# Fitting a nanobody to a ribosomal L7/L12-like protein

The site on this target, a ribosomal L7/L12-like protein from Streptomycetaceae, posed a problem of mixed chemistry. Its strands displayed aromatic and aliphatic side chains beside acidic ones, so a binder had to cover nonpolar surface while accommodating charges that are costly to take out of water.

Target sequence: MISQGVKITTRCEACGGVLILDTGQSIERGRLWWGTEGACQSCPVAWCEQDFGDATPEAIRQALLAEHGPARLRLTAPEASAVPVLRALREVHGLSLAQARALADELKTTSLVGTFVEMELVAARLRHHSVGVTVETSSG

Starting nanobody: QLQLVESGGGLVQAGGSMRLSCAASRNISKDGVGWHRQAPGKQRELVAKINNEVPTYADSVKGRFTISRDNTKNTVYLQMNSLKVEDTAVYYCAAFSFSELKFYWGQGTQVTVSS

Here is the predicted structure of the unmutated complex.
């Protein structure tokens, strides 16, 4: 399973104690998911919630980036044809044609950057179209 | 910040009905919102929640309780039918904001079901 998480310490609004949030991203059934599980260390407050969509809420993204650093998606063969790259990117949910074209141009010129899970989602589409890619992390 | 204020609790006979309301201080249409309850000596437990108009219920209340929300009034409702003595608890409105990574809780409203 492709996933990445981070634990965040914050204040429990119910009792003022220490609340631990375990938040993260995953790929499930080809879609980008995110979730948060929280539990207070002082009172019985606990919560679990998850959702999916085109873009993960920025607070979760920034927490993951702060903890793990960004991931970089690069073509293994810089001379790769732009057509299969564009076709793969058009399969990414929530991208317009213009957005897919801009990402294709960026990937062919330099790299794409995001969270590990975001880059693995894009990499899966590229590999499905026989486009060779690597996903590089700083934790590695 | 988000403030949640519950109302509608009280005393009701078993088999009766009651509607709880939770007024939010801002739009909550993008938040996960719901109701928890805590009986004396027990841990707080989920009763019902609603996210993207999809409700989820605890097994003990399925078919008897209905959660709904009115986004024009920033209000969440819990309709409780066929009430049982074991439904006696303090009921808390709760919301989770993914954008803030924060849980918000109301102060609770007492529901007492007499036999």
């Amino acid at each position: 399973m492709i996933s990445q998480g981070v634990k965040i310490t914050t204040r429990c609004e119910a009792c003022g104690g220490v609340l631990i949030l375990d938040t993260g991203q995953s790929i499930e059934r080809g879609r980008l998911w995110w979730g948060t599980e929280g539990a207070c260390q002082s009172c019985p407050v606990a919560w679990c919630e998850q959702d999916f969509g085109d873009a993960t809420p920025e607070a979760i993204r920034q927490a993951l980036l702060a903890e793990h650093g960004p991931a970089r998606l690069r073509l293994t063969a810089p001379e790769a044809s732009a057509v299969p790259v564009l076709r793969a990117l058009r399969e990414v949910h929530g991208l317009s044609l213009a957005q897919a074209r801009a990402l294709a141009d960026e990937l062919k010129t330099t790299s794409l950057v995001g969270t590990f899970v975001e880059m693995e989602l894009v990499a899966a589409r590229l590999r499905h179209h026989s486009v060779g890619v690597t996903v590089e992390t700083s934790s590695g | 910040q988000l403030q949640l204020v519950e109302s509608g609790g009280g005393l009701v006979q078993a088999g009766g009905s009651m509607r709880l309301s939770c007024a939010a201080s801002r739009n909550i249409s993008k938040d996960g919102v719901g109701w928890h309850r805590q009986a004396p000596g027990k841990q707080r437990e989920l009763v019902a929640k609603i996210n993207n108009e999809v409700p989820t219920y605890a097994d003990s209340v399925k078919g008897r309780f209905t959660i709904s929300r009115d986004n024009t009034k920033n209000t969440v409702y819990l309709q409780m039918n066929s009430l049982k003595v074991e439904d006696t608890a303090v009921y808390y409105c709760a919301a989770f904001s993914f954008s803030e990574l924060k849980f918000y809780w109301g102060q609770g409203t007492q529901v007492t079901v007499s036999s």

All structures and binding effects here were computed, and none was measured. Residues are numbered sequentially along each chain, without an antibody numbering scheme.

In the starting model, the binder's CDR3 loop and nearby framework surrounded target Trp47, while its CDR2 loop faced target Glu49 and Asp51. Each variant was made from the best design so far and compared with it.

## The nonpolar face of CDR3

F96M left predicted binding about the same. Binder Phe96 had rested against target Thr36 and Trp47, and methionine touched both as well, suggesting that a flexible nonpolar chain could stand in for the ring. The change was not kept.

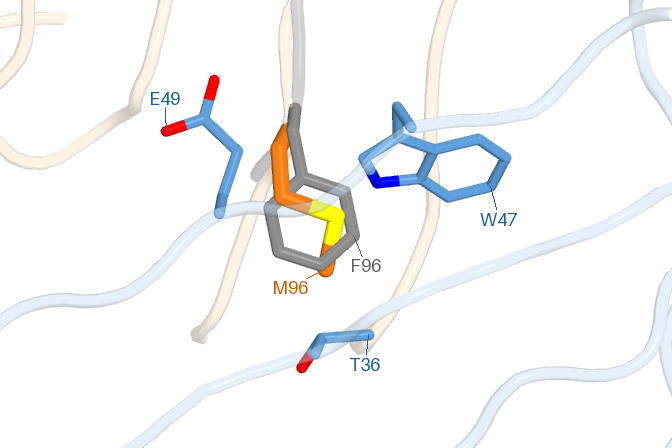
F96M is shown with the old side chain in gray, the new one in orange, and target Thr36, Trp47 and Glu49 in blue. Each close-up shows one of several predicted models, with close polar atoms joined by dashes; some don't hold up in repeat predictions, and the text doesn't count them.

F96L with F98Y was predicted to impair binding severely. Binder Phe98 had covered a broad patch of the target: Trp34, Gly35, Glu49, Gln50, Asp51, Pro57 and Ile60. The variant could not be placed reliably, so its contacts were unknown, as was each change's share of the loss.

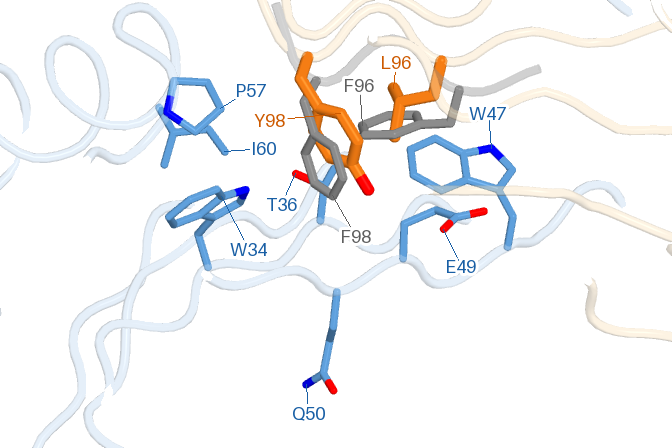
F96L and F98Y are shown with target Trp34, Thr36, Trp47, Glu49, Gln50, Pro57 and Ile60.

Pairing F98Y with L101F gave lower predicted affinity. Binder Leu101 had lain against target Ala59 and Ile60. Both changes added bulk near that isoleucine, but without a trustworthy model of the complex, crowding remained only a possibility.

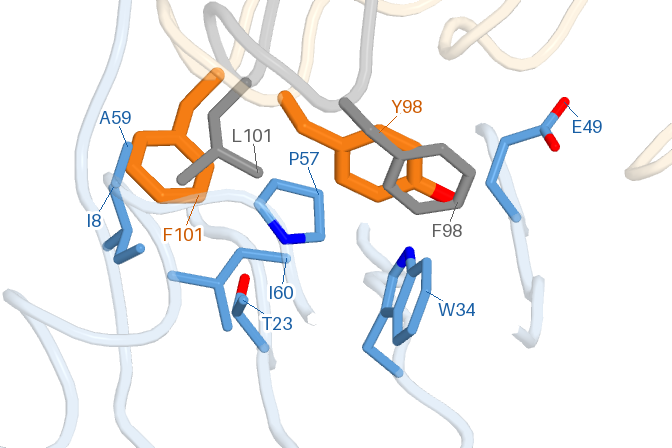
F98Y and L101F appear with target Ile8, Thr23, Trp34, Glu49, Pro57, Ala59 and Ile60.

## The acidic strand and its nonpolar neighbors

N51D, in CDR2, was computed to be unfavorable. Binder Asn51 had formed a hydrogen bond to target Glu49, whereas aspartate instead leaned on target Cys48. Binder Lys49 also lost its salt bridge to target Glu49 and its hydrogen bond to the Cys48 backbone, although binder Asn52 gained a backbone hydrogen bond to that glutamate. Repulsion between the carboxylates plausibly disturbed this polar network.

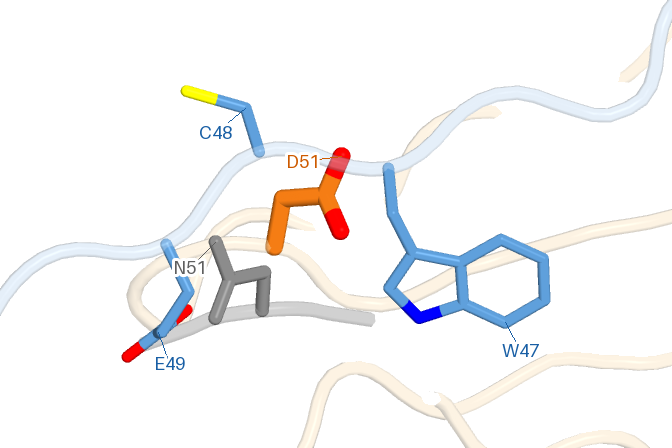
N51D is shown near target Trp47, Cys48 and Glu49, with the old binder laid onto the new pose.

Predicted affinity was lower with F103V. The ring of binder Phe103 had reached target Leu19, Leu21, Gly38 and Trp47. No dependable arrangement emerged for the variant, but valine may have been too short to span that surface.

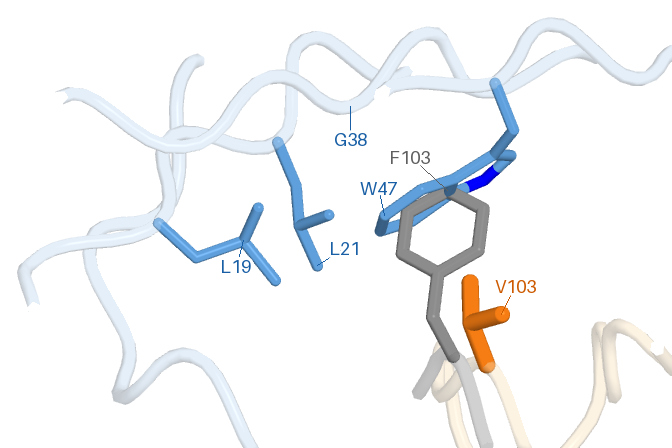
F103V is shown with target Leu19, Leu21, Gly38 and Trp47.

Together, N52S and L101P were predicted to impair binding. Binder Asn52 had hydrogen-bonded to target Asp51, and binder Leu101 had covered target Ala59 and Ile60. Serine has less reach and proline constrains the backbone, so either could have mattered, but the modelled complex was too uncertain to tell.

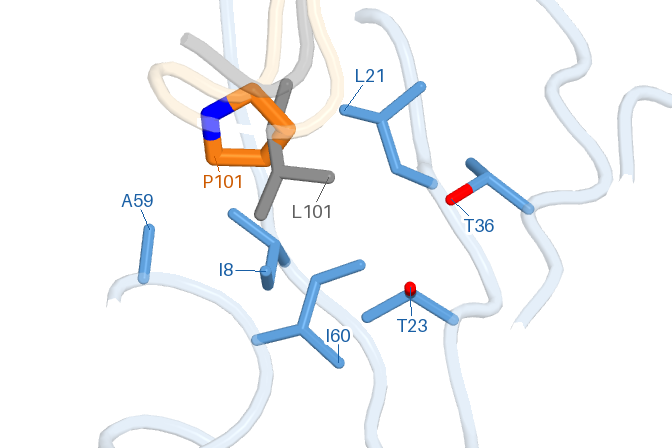
L101P appears with target Ile8, Leu21, Thr23, Thr36, Ala59 and Ile60.

The combination of G32L and N52G was computed to be strongly unfavorable. Binder Gly32, in CDR1, had only grazed target Trp47. Leucine may have lacked room there, while glycine at binder position 52 removed the side chain that had bonded to target Asp51. With no reliable placement, neither explanation could be checked.

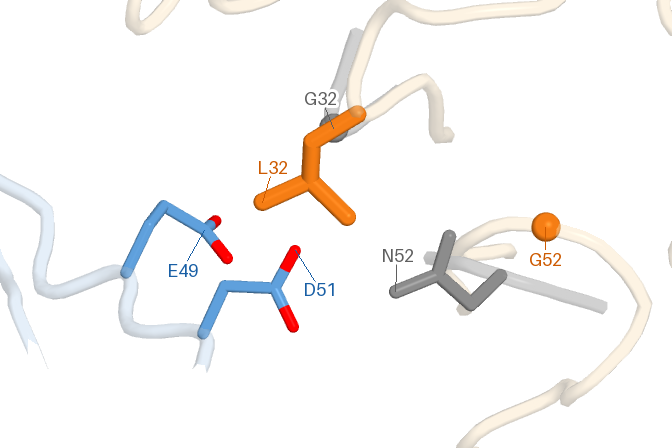
G32L and N52G are shown with target Glu49 and Asp51.

On its own, F98Y lowered predicted affinity. Tyrosine retained the contacts with target Trp34, Pro57 and Ile60 but lost those with Gly35, Glu49, Gln50 and Asp51. The added hydroxyl apparently kept the ring from settling along the acidic strand. The starting nanobody remained the best design so far.

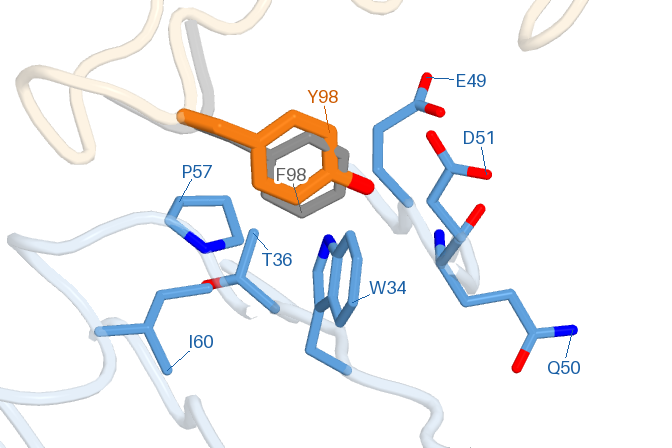
F98Y is shown among target Trp34, Thr36, Glu49, Gln50, Asp51, Pro57 and Ile60.

N51S with L101I was predicted to improve binding. Binder Ser51 preserved the hydrogen bond to target Glu49, while binder Ile101 kept leucine's contacts with target Ala59 and Ile60 and added Ile8 and Thr23. Elsewhere, binder Asn52 gained a hydrogen bond to the backbone of target Gln50, and binder Lys49 lost its salt bridge.

Isoleucine branches closer to the backbone than leucine, which may have suited this nonpolar patch, though neither change was tested alone. Both were carried forward.

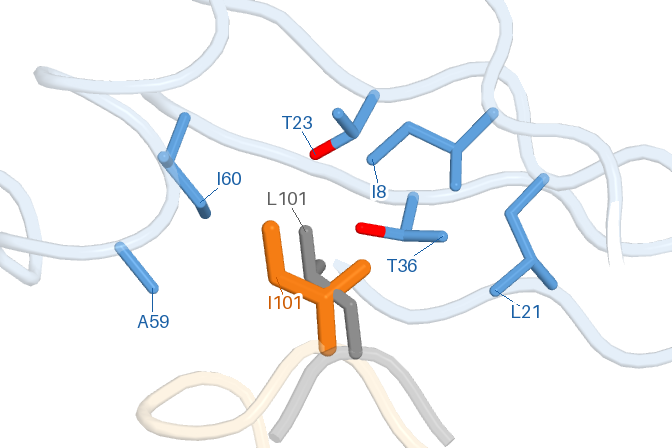
L101I is shown with target Ile8, Leu21, Thr23, Thr36, Ala59 and Ile60.

Predicted affinity was higher with N52R and K102R, and both joined the best design so far. In place of asparagine's bond to the target Gln50 backbone, binder Arg52 formed a salt bridge with target Asp51 and lay against target Phe52. Binder Lys49 also recovered its salt bridge to target Glu49.

Binder Lys102, initially paired with target Glu13, had by now no persistent contact, and arginine only brushed that glutamate. The contacts thus suggested charge pairing at CDR2 as the cause, although the two changes were not separated.

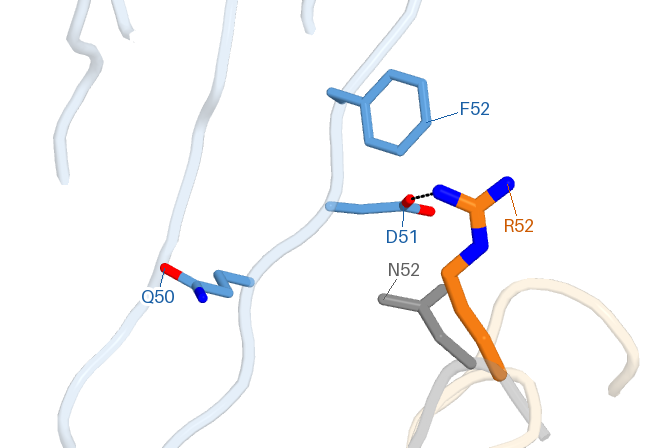
N52R appears with target Gln50, Asp51 and Phe52.

## The patch between target Trp34 and Glu49

R52H combined with F98K was computed to be unfavorable. Binder His52 touched target Gln50 and Asp51 and bonded to the Gln50 backbone, but lacked arginine's salt bridge. Binder Lys98 paired with target Asp51 instead and touched Glu49, giving up the ring's contacts with target Trp34, Pro57 and Ile60, among others. Binder Lys49 lost its polar contacts too. The new ion pair may not have repaid these combined losses.

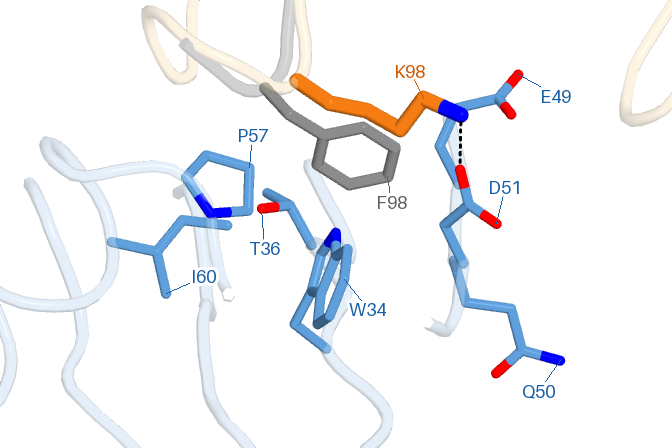
F98K is shown with target Trp34, Thr36, Glu49, Gln50, Asp51, Pro57 and Ile60.

F98Q was predicted to improve binding and was kept. Glutamine surrendered most of the ring's broad coverage, staying against target Glu49, but formed hydrogen bonds to both the backbone and side chain of target Thr36. Binder Phe96 gained contact with target Leu21 and binder Gln43 bonded to the target Ser42 backbone, while binder Lys49 lost its hydrogen bond and salt bridge. A smaller, uncharged side chain able to engage target Thr36 seemed to fit better, even though it touched less of the site.

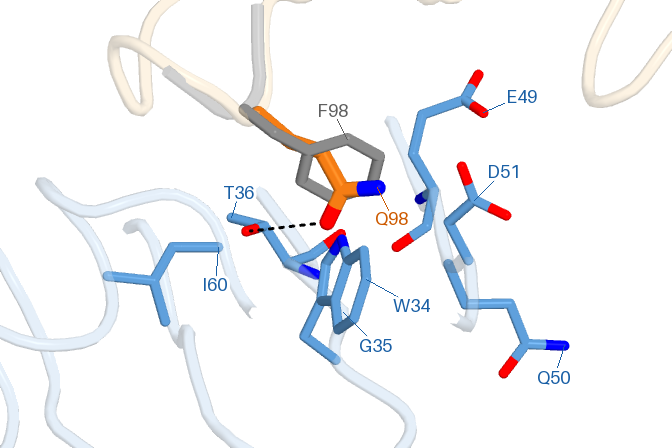
F98Q appears among target Trp34, Gly35, Thr36, Glu49, Gln50, Asp51 and Ile60.

With Q98Y and I101V, predicted affinity was far lower. Binder Tyr98 spread over target Trp34, Glu49, Gln50, Asp51 and Pro57 and bonded to the Gln50 backbone, but the hydrogen bonds to target Thr36 disappeared. Binder Val101 kept most of isoleucine's partners but missed target Leu21, which Ile101 had by then reached. The result agreed with the earlier penalty for tyrosine, though the shorter valine may also have contributed.

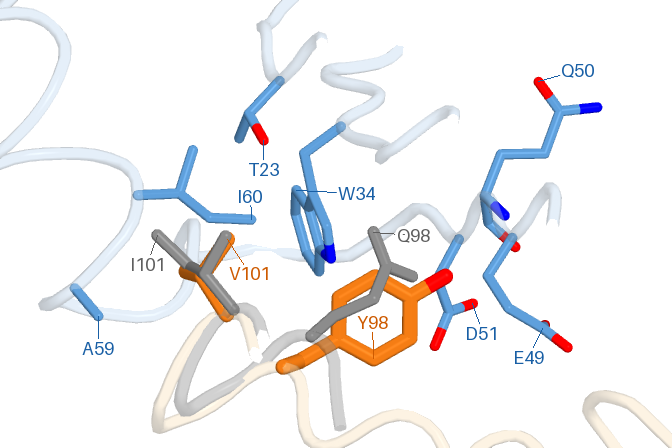
Q98Y and I101V are shown with target Thr23, Trp34, Glu49, Gln50, Asp51, Ala59 and Ile60.

Q98L was computed to be favorable, and this variant became the best design so far. Leucine could not reproduce glutamine's side-chain hydrogen bonds, but it nestled against target Trp34, Gly35, Thr36, Glu49, Gln50 and Ile60. The two residues share moderate size and a lack of charge, and both met target Thr36. Leucine plausibly kept that fit while covering more nonpolar surface and avoiding the cost of stripping water from an amide.

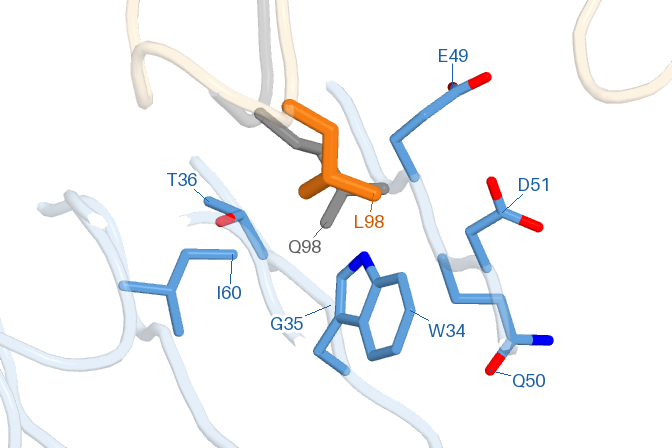
Q98L is shown with target Trp34, Gly35, Thr36, Glu49, Gln50, Asp51 and Ile60.

## Along the strand from target Trp47 to Asp51

G32K was predicted to impair binding greatly. Binder Gly32 had made only glancing contact with target Trp47 and Glu49. Lysine pressed against both without forming a salt bridge, and binder Phe103 lost touch with target Val45. These shifts hardly explained so large a penalty. Together with the earlier variant containing G32L, the result suggested that this position had little room for a large side chain.

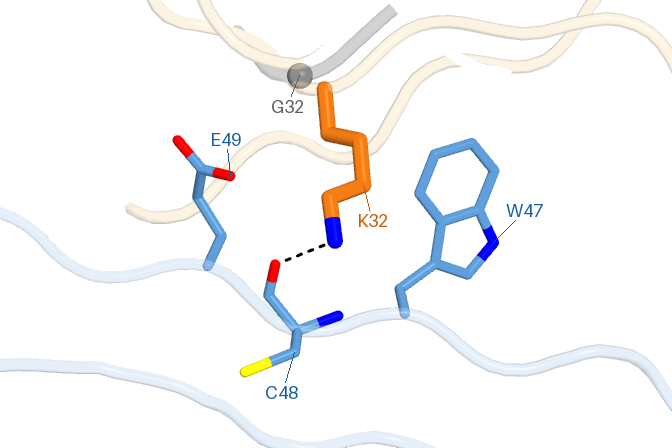
G32K appears with target Trp47, Cys48 and Glu49.

F103L was computed to be roughly neutral and was not adopted. Binder Phe103 had touched target Leu19, Val45 and Trp47, whereas leucine retained only Trp47, a contact that binder His36 and Lys49 both lost. The contacts did not explain why this cost so little. Leucine may have offered enough nonpolar reach where valine, tried in an earlier design, had not.

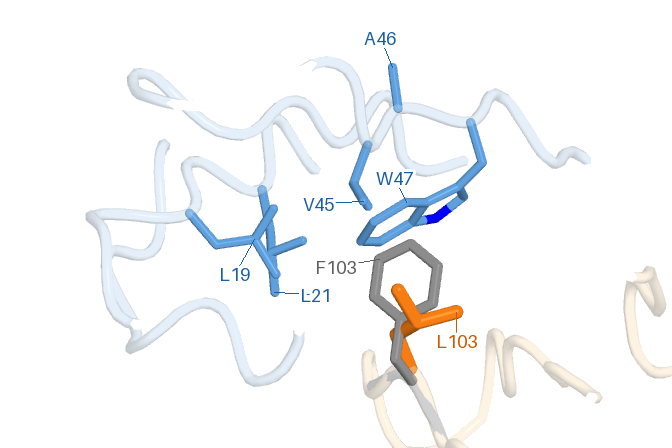
F103L is shown with target Leu19, Leu21, Val45, Ala46 and Trp47.

R52I with S99Y gave lower predicted affinity. Binder Arg52 had rested on target Gln50 and paired with Asp51, whereas isoleucine merely skimmed target Glu49 and Gln50. At binder position 99, tyrosine touched target Pro57 just as serine had. Loss of the salt bridge was the likelier cause, but a cost from the tyrosine could not be excluded.

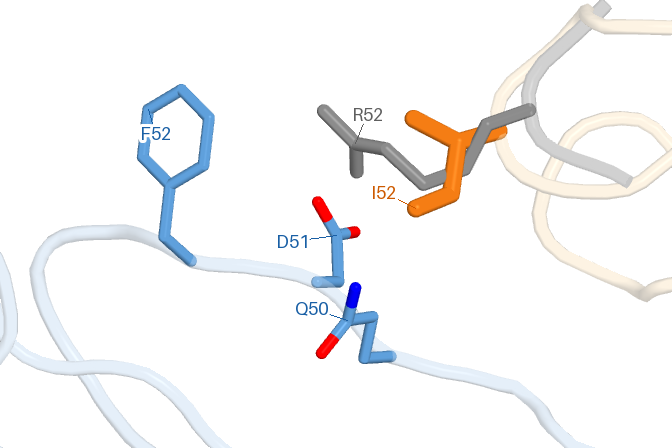
R52I appears with target Gln50, Asp51 and Phe52.

## The interface as a whole

The best design overall carried N51S, N52R, F98L, L101I and K102R. Its predicted affinity was far higher than that of the starting nanobody, and its interface was modelled with confidence.

Final sequence: QLQLVESGGGLVQAGGSMRLSCAASRNISKDGVGWHRQAPGKQRELVAKISREVPTYADSVKGRFTISRDNTKNTVYLQMNSLKVEDTAVYYCAAFSLSEIRFYWGQGTQVTVSS

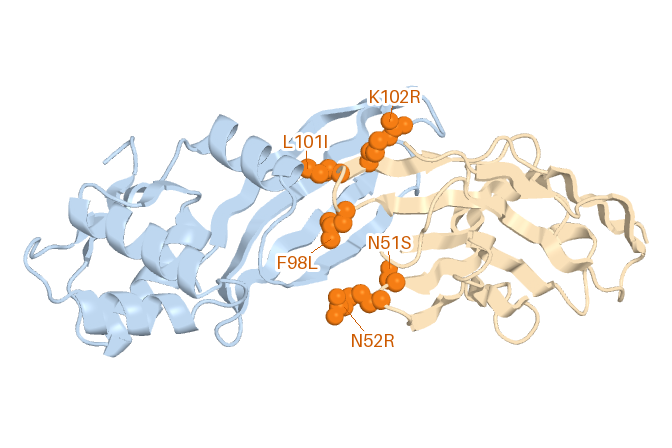
The whole final complex is shown with the target in pale blue, the binder in pale orange, and the side chains that differ from the start as orange spheres.

The predictions favored a nonpolar CDR3 with closely matched side-chain shapes. At binder position 98 they preferred a medium-sized, uncharged residue against target Thr36, with leucine ahead of glutamine and glutamine ahead of phenylalanine. Binder Ile101, which arrived as part of a pair, covered the patch around target Ile8 and Ile60. Binder positions 96 and 103 suited sizable nonpolar residues against target Trp47: phenylalanine served at both, with methionine tolerated at 96 and leucine at 103.

Along the acidic strand, the favored designs had a small, neutral hydrogen-bonding residue at binder position 51 facing target Glu49, and arginine at binder position 52 facing target Asp51. The salt bridge from binder Lys49 appeared dispensable, and binder Arg102 had no demonstrated role of its own.

In the binder, the predictions argued against aspartate at 51, tyrosine at 98, valine at 103 and a large residue in place of Gly32. Lysine at 98, proline at 101 and replacement of Arg52 were also disfavored, though only in paired changes. Overall, they favored snug nonpolar packing across the target's strands, bordered by a neutral hydrogen bond and a positive charge at the acidic edge.